Target, sodium-type polar flagellar protein MotX from Gammaproteobacteria: MCVDQDVELGLYYMENAAHQGLPAALEQLGRYYSRGTLVQQDKERAIPYLREAAAMGNLNARIQLAELLLRDYGSPLDYEDAYRWLYNSVTADQRTHNRIALLRQGLERRMPENIIARAKRRETFW

Starting minibinder: MNALEQIYLDFLEVKKEAEEALKRTGDPKEREKLKEMIEEAKKVLAQFEEPIERRKERRRRRS

This is the structural model for those sequences.
Amino acid sequence: MCVDQDVELGLYYMENAAHQGLPAALEQLGRYYSRGTLVQQDKERAIPYLREAAAMGNLNARIQLAELLLRDYGSPLDYEDAYRWLYNSVTADQRTHNRIALLRQGLERRMPENIIARAKRRETFW
Amino acid sequence: MNALEQIYLDFLEVKKEAEEALKRTGDPKEREKLKEMIEEAKKVLAQFEEPIERRKERRRRRS
Repeated sequence: MCVDQDVELGLYYMENAAHQGLPAALEQLGRYYSRGTLVQQDKERAIPYLREAAAMGNLNARIQLAELLLRDYGSPLDYEDAYRWLYNSVTADQRTHNRIALLRQGLERRMPENIIARAKRRETFW
Repeated sequence: MNALEQIYLDFLEVKKEAEEALKRTGDPKEREKLKEMIEEAKKVLAQFEEPIERRKERRRRRS
């Protein structure tokens, strides 16, 4: 990996932004660890970043999280949330819509039917 | 788009996100951290801009 001092410091500050809950920083770091961009690839380390960004509504993070889960990274305990987040995601782009559908189908093949049904129910929050 | 251009756009997006957060943040310690992030992002962006401009210049010469 060719990383100079300015880029390394920039990544350090991007990590700080992620800790303050900035959704783009969370998604970008998750993507970097998943792909080995500027950092040594570590798909397991990518999971918590992508999960937090996905929970905040970041569509790219939801897609990437599901892709990693379907490659057996992370934990099956995350399947229901990943499915629910994709189920509740809206996009006007047909290619992205089709990709989301395929990812949901892949997750359904790993989930009991009652859990799939639970993930599809509209959540009621206080 | 190549990897350098994507990294550049990523840092630009984080810088913009931090600038927006600075408008909403009143805590002096959090504001200081955001300002530091913005300044470091500027240094990263400047480093990446030079290689991107040279690549574009080479493309223009070959057209």

All structures and binding outcomes below came from computation, and none was measured.

## Variant 1: Q47->D

With Q47->D made, recognition of the target was predicted to continue about unaltered. In the binder's second helix, Q47 had only grazed target D6, and the aspartate only grazed target Y13. Binder D10 and E13 lost hydrogen bonds to target Q28 at no apparent cost. The starting design remained the current lead.

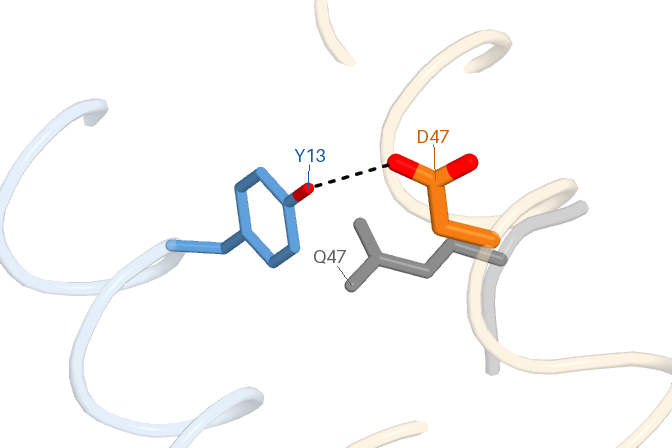
Q47->D near target Y13, with the old binder laid onto the new pose, the old side chain gray, the new one orange and target residues blue. In every panel, a dashed line is a polar contact in that particular model; the text follows the consensus of the predictions, so the two can differ.

## Variant 2: E17->V and K33->M

Relative to the current lead, E17->V with K33->M was predicted to bind worse. In the first helix, binder E17 had rested against target L22, P23 and A24 and hydrogen-bonded to the A24 backbone, while binder K33 only brushed target Q20. Valine cannot make that bond, a possible cause, but the variant could not be placed reliably and neither replacement was tested alone. Both were dropped.

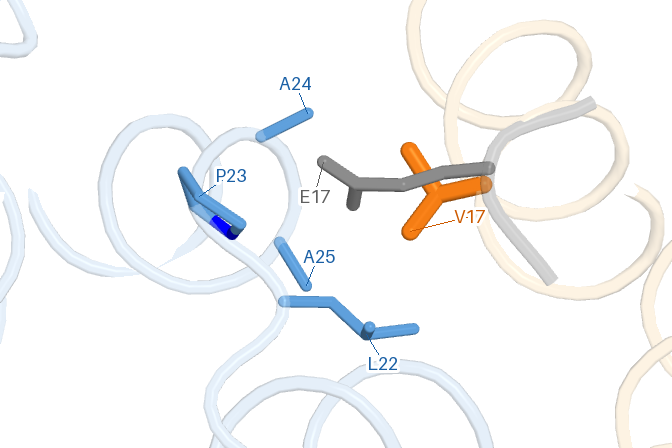
E17->V beside target L22, P23, A24 and A25, with the variant laid onto the earlier design's pose.

## Variant 3: I7->F and Q47->H

Introducing I7->F and Q47->H left the predicted affinity essentially unchanged. Binder I7 had touched target L38, and the larger ring also reached target G10, L11 and Y32. Binder H47 lay against target D6 and hydrogen-bonded to it. The added contacts brought no net benefit, and neither replacement was kept.

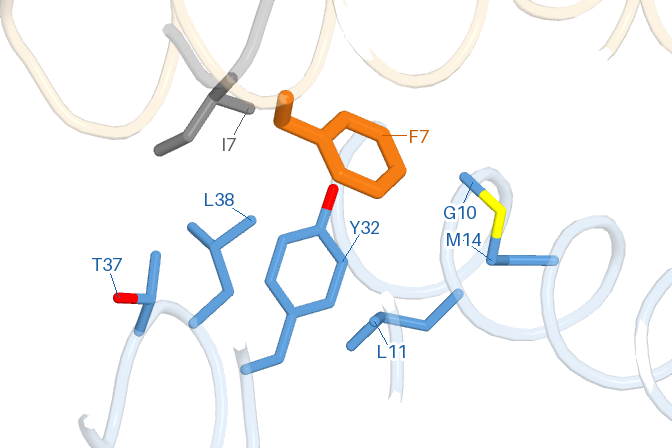
I7->F among target G10, L11, M14, Y32, T37 and L38.

## Variant 4: M37->L and V44->F

Once M37->L and V44->F were introduced, the modelled interaction stayed much as before. Binder L37 kept methionine's contacts with target A17 and Q20 and added L22. Binder F44 spread from target G10, which valine had touched, onto L9 and Y13. Both sites remained hydrophobic, though offsetting effects could not be excluded. The current lead stood.

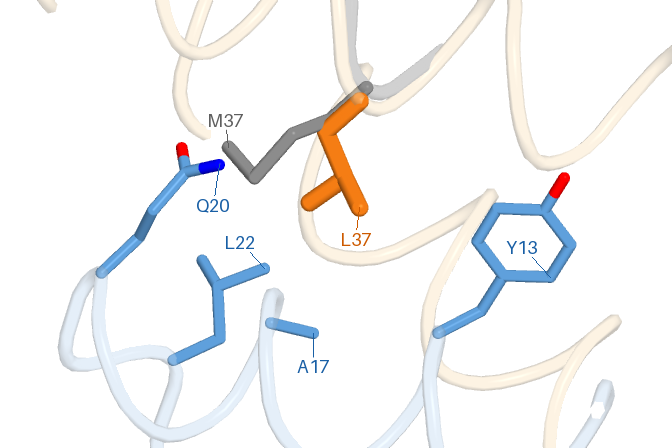
M37->L near target Y13, A17, Q20 and L22, with the old binder laid onto the new pose.

## Variant 5: F11->L

The F11->L variant's predicted engagement with the target intensified greatly. In the first helix, phenylalanine had lain against target G10 and M14, whereas leucine met Y13 and M14. Binder I7 now also reached target G10 and L11, and binder M37 gained a backbone hydrogen bond with target Y13. The smaller, more flexible side chain probably let both helices settle better against the target. This variant became the current lead.

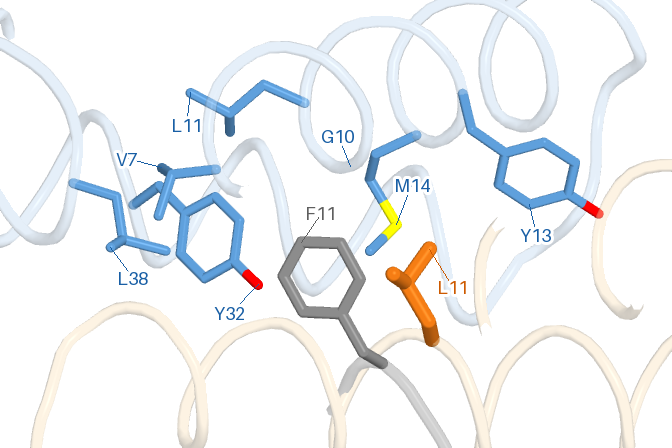
F11->L with target G10, Y13, M14 and their neighbors.

## Variant 6: A18->W and V44->N

On this prediction, A18->W with V44->N made binding much weaker, and no dependable pose emerged. Binder A18 had been just within reach of target L22, and binder V44 had sat against target L9 and Y13. Tryptophan may have been too bulky, or asparagine too polar for that greasy patch, but the pair could not be separated. Both were discarded.

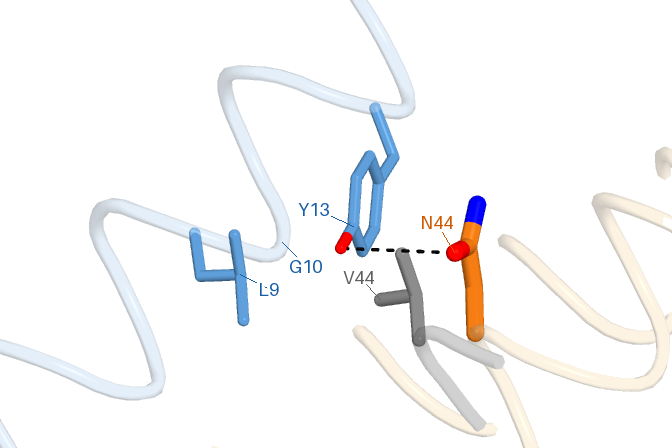
V44->N beside target L9, G10 and Y13.

## Variant 7: V44->A

When V44->A was made alone, predicted recognition of the target deteriorated sharply. Binder V44 had bridged target L9 and Y13, while alanine reached only Y13. Removing valine's methyl branches probably left this hydrophobic site underfilled, showing how much a small side chain can matter. Valine was retained.

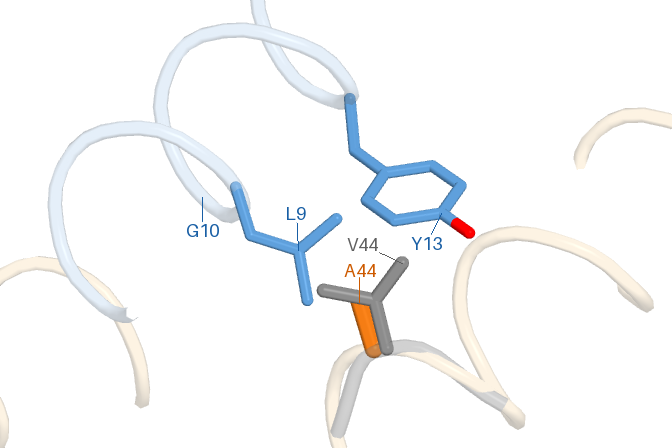
V44->A facing target L9, G10 and Y13.

## Variant 8: L4->M and L11->F

Compared with the current lead, L4->M with L11->F was expected to bind far worse. Binder L4 had touched target D6, and binder L11 had rested on target Y13 and M14. The variant's pose was too uncertain to read. Restoring phenylalanine undid the gain of variant 5 and was the likelier cause, although methionine may have contributed. Both leucines stayed.

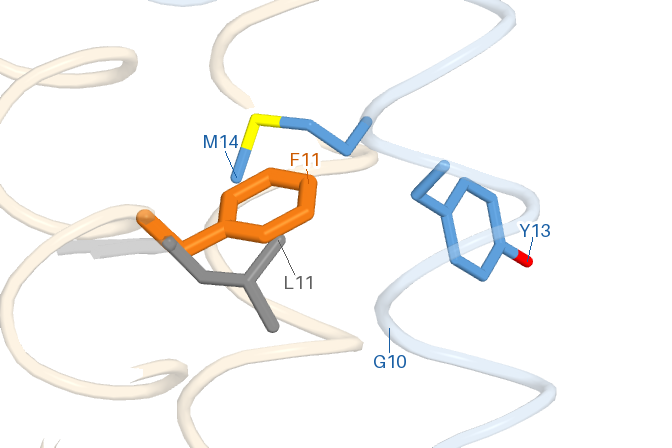
L11->F beside target G10, Y13 and M14.

## Variant 9: R55->Y

Introducing R55->Y decreased the binder's computed affinity for the target. At this position, late in the second helix, neither arginine nor tyrosine made a lasting contact with the target, so the contacts did not explain the result. The replacement was dropped.

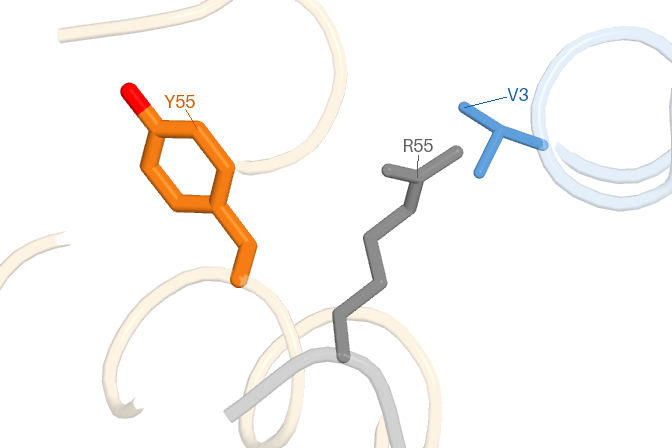
R55->Y shown with target V3.

## Variant 10: Q6->E and D10->G

Once Q6->E and D10->G were introduced, the modelled interaction strengthened. Binder Q6 had only skimmed target R31 and T37, whereas glutamate settled against Y32 and T37. Binder D10 had formed a salt bridge with target R31 and hydrogen bonds with Q28 and Y32. Glycine gave these up and merely brushed M14, Q28 and Y32.

Meanwhile, binder I7 gained contact with target Y32, and binder V14 with target Y13. Polar groups pay to shed water, so removing the aspartate may have cost little while making room for nonpolar packing. Neither replacement could be credited alone, and both entered the current lead.

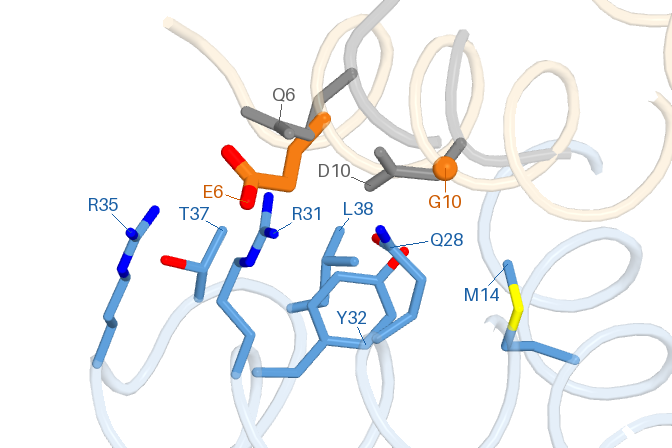
D10->G and Q6->E near target M14, Q28, R31, Y32 and T37.

## Variant 11: E40->R and F48->Y

With E40->R and F48->Y, the variant's predicted engagement with the target faded. Binder position 40 lay against target Y13 with either charge. Binder F48 had covered target D6 and G10, and tyrosine added V7 and hydrogen bonds to the backbone of these residues. Such bonds may be worth little where a target helix already satisfies its own backbone, but the charge reversal could equally have been responsible. Neither was kept.

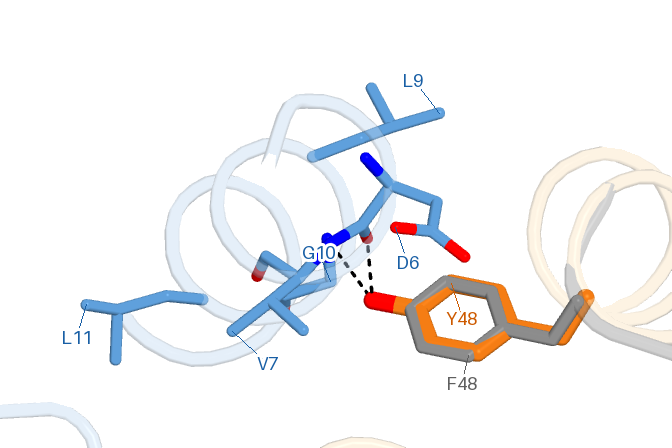
F48->Y against target D6, V7, L9, G10 and L11.

## Variant 12: A3->K and M37->I

By this prediction, A3->K with M37->I made binding no appreciably different. Binder K3 touched target L38, as alanine had. Binder I37 preserved the backbone hydrogen bond with target Y13 and the contacts with Q20 and L22 but lost A17, and binder E6 slipped off target T37. As in variant 4, an aliphatic residue of similar size seemed acceptable at position 37. The current lead was unchanged.

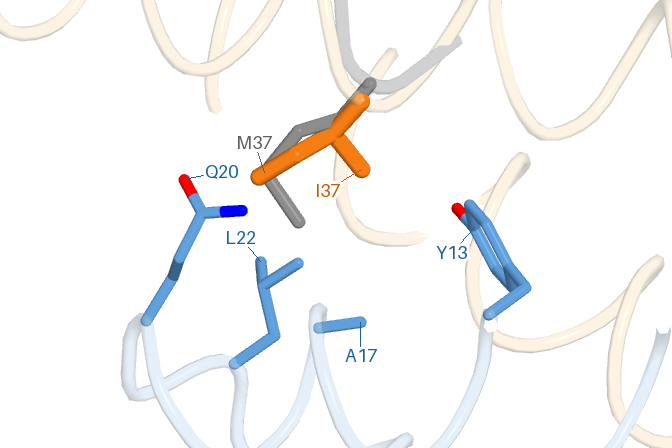
M37->I near target Y13, A17, Q20 and L22.

## Variant 13: I7->L and E30->R

With I7->L and E30->R made, recognition of the target was predicted to improve. Binder L7 kept isoleucine's contacts with target G10, Y32 and L38 and exchanged M14 for V7. Binder E30 had no stable partner, whereas arginine hydrogen-bonded to the backbone of target Q20. Binder E6 also gained a salt bridge with target R31, and binder E13 a hydrogen bond with target Q28. Leucine's shape, arginine's reach or both may have helped, and the pair was carried into the current lead.

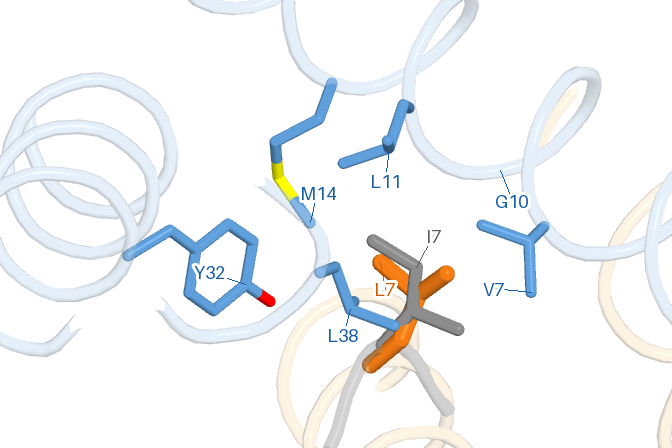
I7->L among target V7, G10, L11, M14, Y32 and L38.

## Variant 14: A3->R and V44->F

Relative to the current lead, A3->R with V44->F probably bound worse, according to the model. Binder R3 kept target L38, reached V7 and formed a salt bridge with D4. Binder F44 added target G10 to valine's L9 and Y13. However, binder E6 lost its salt bridge with target R31, binder K33 left target Q20, and binder M37 lost its backbone bond with target Y13. The larger side chains may have shifted the binder, and both were dropped.

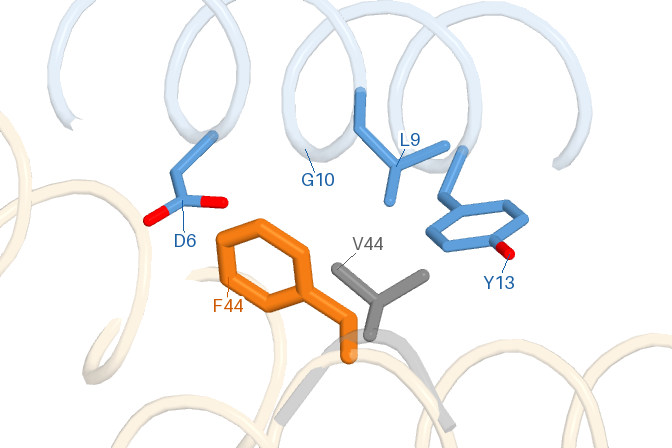
V44->F beside target D6, L9, G10 and Y13.

## Variant 15: E17->F and A41->L

Introducing E17->F and A41->L greatly decreased the predicted affinity. Binder F17 lay on target L22, P23 and A24 but could not reproduce glutamate's hydrogen bond to the A24 backbone. Binder A41 had sat against target Y13, which the larger leucine hardly touched, and the binder's K33 contact with target Q20 and M37 backbone bond with target Y13 disappeared. The missing glutamate bond, crowding at position 41 or both could have been responsible. Neither replacement was kept.

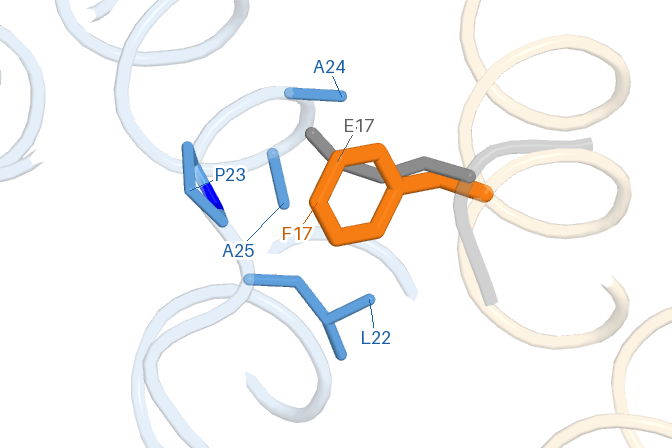
E17->F against target L22, P23, A24 and A25.

## Variant 16: V44->K and R55->K

Once V44->K and R55->K were introduced, the modelled interaction weakened markedly. Binder K44 still touched target L9 and Y13 but brought a charge to a nonpolar site, while position 55 still had no stable partner. Binder E6, L11 and E13 lost their respective links to target R31, G10 and Q28. Lysine at 44 was the more plausible cause, though variant 9 had shown that position 55 could matter. Both were discarded.

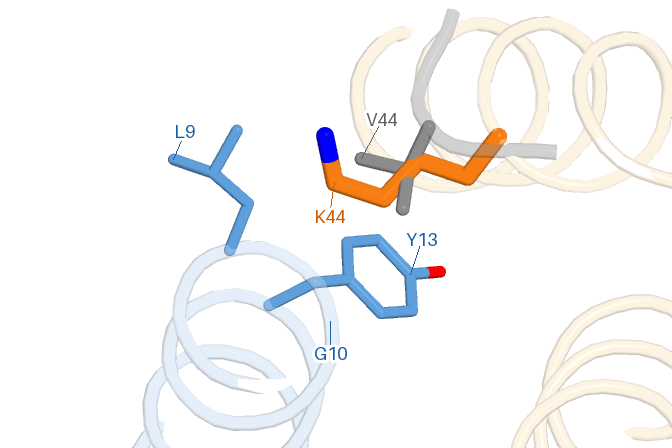
V44->K facing target L9, G10 and Y13.

## Variant 17: V44->F

The V44->F variant's computed engagement with the target faded. The ring touched target G10 and Y13 in place of valine's L9 and Y13. Binder A41 and F48 came off target Y13 and D6, respectively, and the backbone bond between binder M37 and target Y13 was lost. Tested alone, phenylalanine seemed to unseat the second helix, although it had been tolerated alongside M37->L in the starting design. Valine stayed.

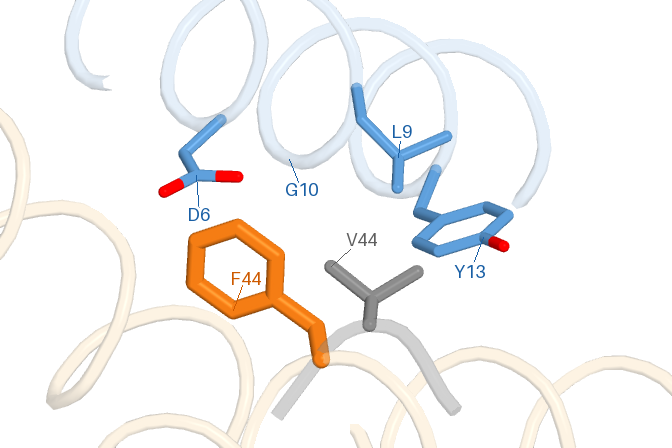
V44->F near target D6, L9, G10 and Y13.

## Variant 18: L7->I and R30->A

On this prediction, L7->I with R30->A made binding weaker. Binder I7 kept target G10, Y32 and L38 but lost V7, and binder A30 had no side chain able to bond to the backbone of target Q20. The links from binder E6 to target R31 and binder E13 to target Q28 also vanished. This roughly mirrored variant 13, again without separating the two positions, and the current lead was retained.

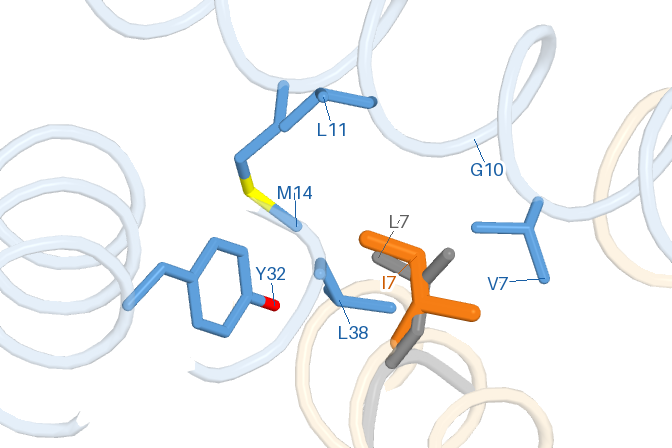
L7->I among target V7, G10, L11, M14, Y32 and L38.

## Variant 19: M37->Y

When M37->Y was made, predicted recognition of the target deteriorated steeply. Tyrosine kept methionine's contacts with target A17 and L22 but lost Q20 and the backbone hydrogen bond with Y13, and binder K33 also left target Q20. Since leucine and isoleucine had been tolerated in paired variants, the rigid ring was probably too large for the site. It was not kept.

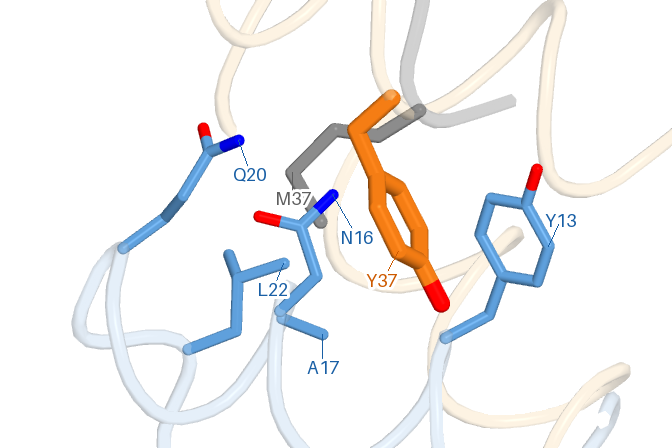
M37->Y beside target Y13, N16, A17, Q20 and L22.

## What the predictions favored

Variant 13 was the best design overall, carrying Q6->E, I7->L, D10->G, F11->L and E30->R. It was predicted to bind far better than the starting design, with a confidently modelled interface.

Final sequence: MNALEELYLGLLEVKKEAEEALKRTGDPKRREKLKEMIEEAKKVLAQFEEPIERRKERRRRRS

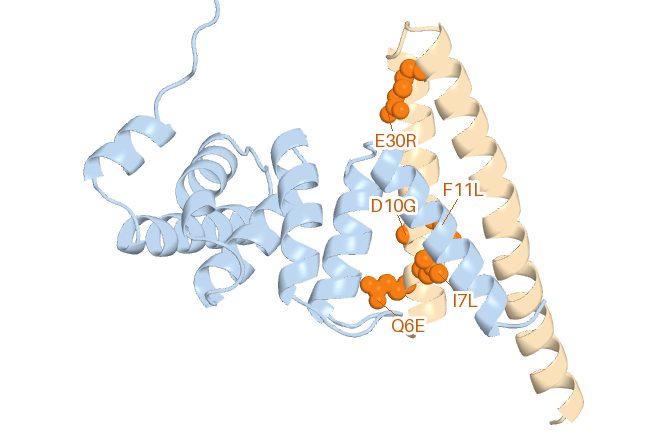
The final complex, with the target pale blue, the binder pale orange and the side chains that differ from the start shown as orange spheres.

The predictions favored moderately sized aliphatic side chains along the target helix bearing L9, G10, Y13, M14 and A17. The clearest evidence, from single replacements, supported binder L11 against target G10, Y13 and M14, binder V44 against target L9 and Y13, and binder M37 against target A17, Q20 and L22. Leucine or isoleucine also seemed acceptable at position 37. Binder L7 covered target V7, G10, Y32 and L38, while binder V14, A41 and F48 completed the nonpolar face.

Around that core, the favored design placed long polar side chains: binder E6 at target R31, E13 at Q28, E17 at the A24 backbone and R30 at the Q20 backbone, with glycine at binder position 10. Support for these choices came from paired replacements or contacts alone, so their individual worth remained uncertain.

The predictions argued against phenylalanine at binder position 11, tyrosine at 37 or 55, and alanine or phenylalanine at 44. With less certainty, they disfavored polar residues at 44, hydrophobic replacements for E17, and added bulk at 18 or 41. Extra contacts at one residue often brought no predicted gain, and a fit that kept both helices seated appeared to matter more.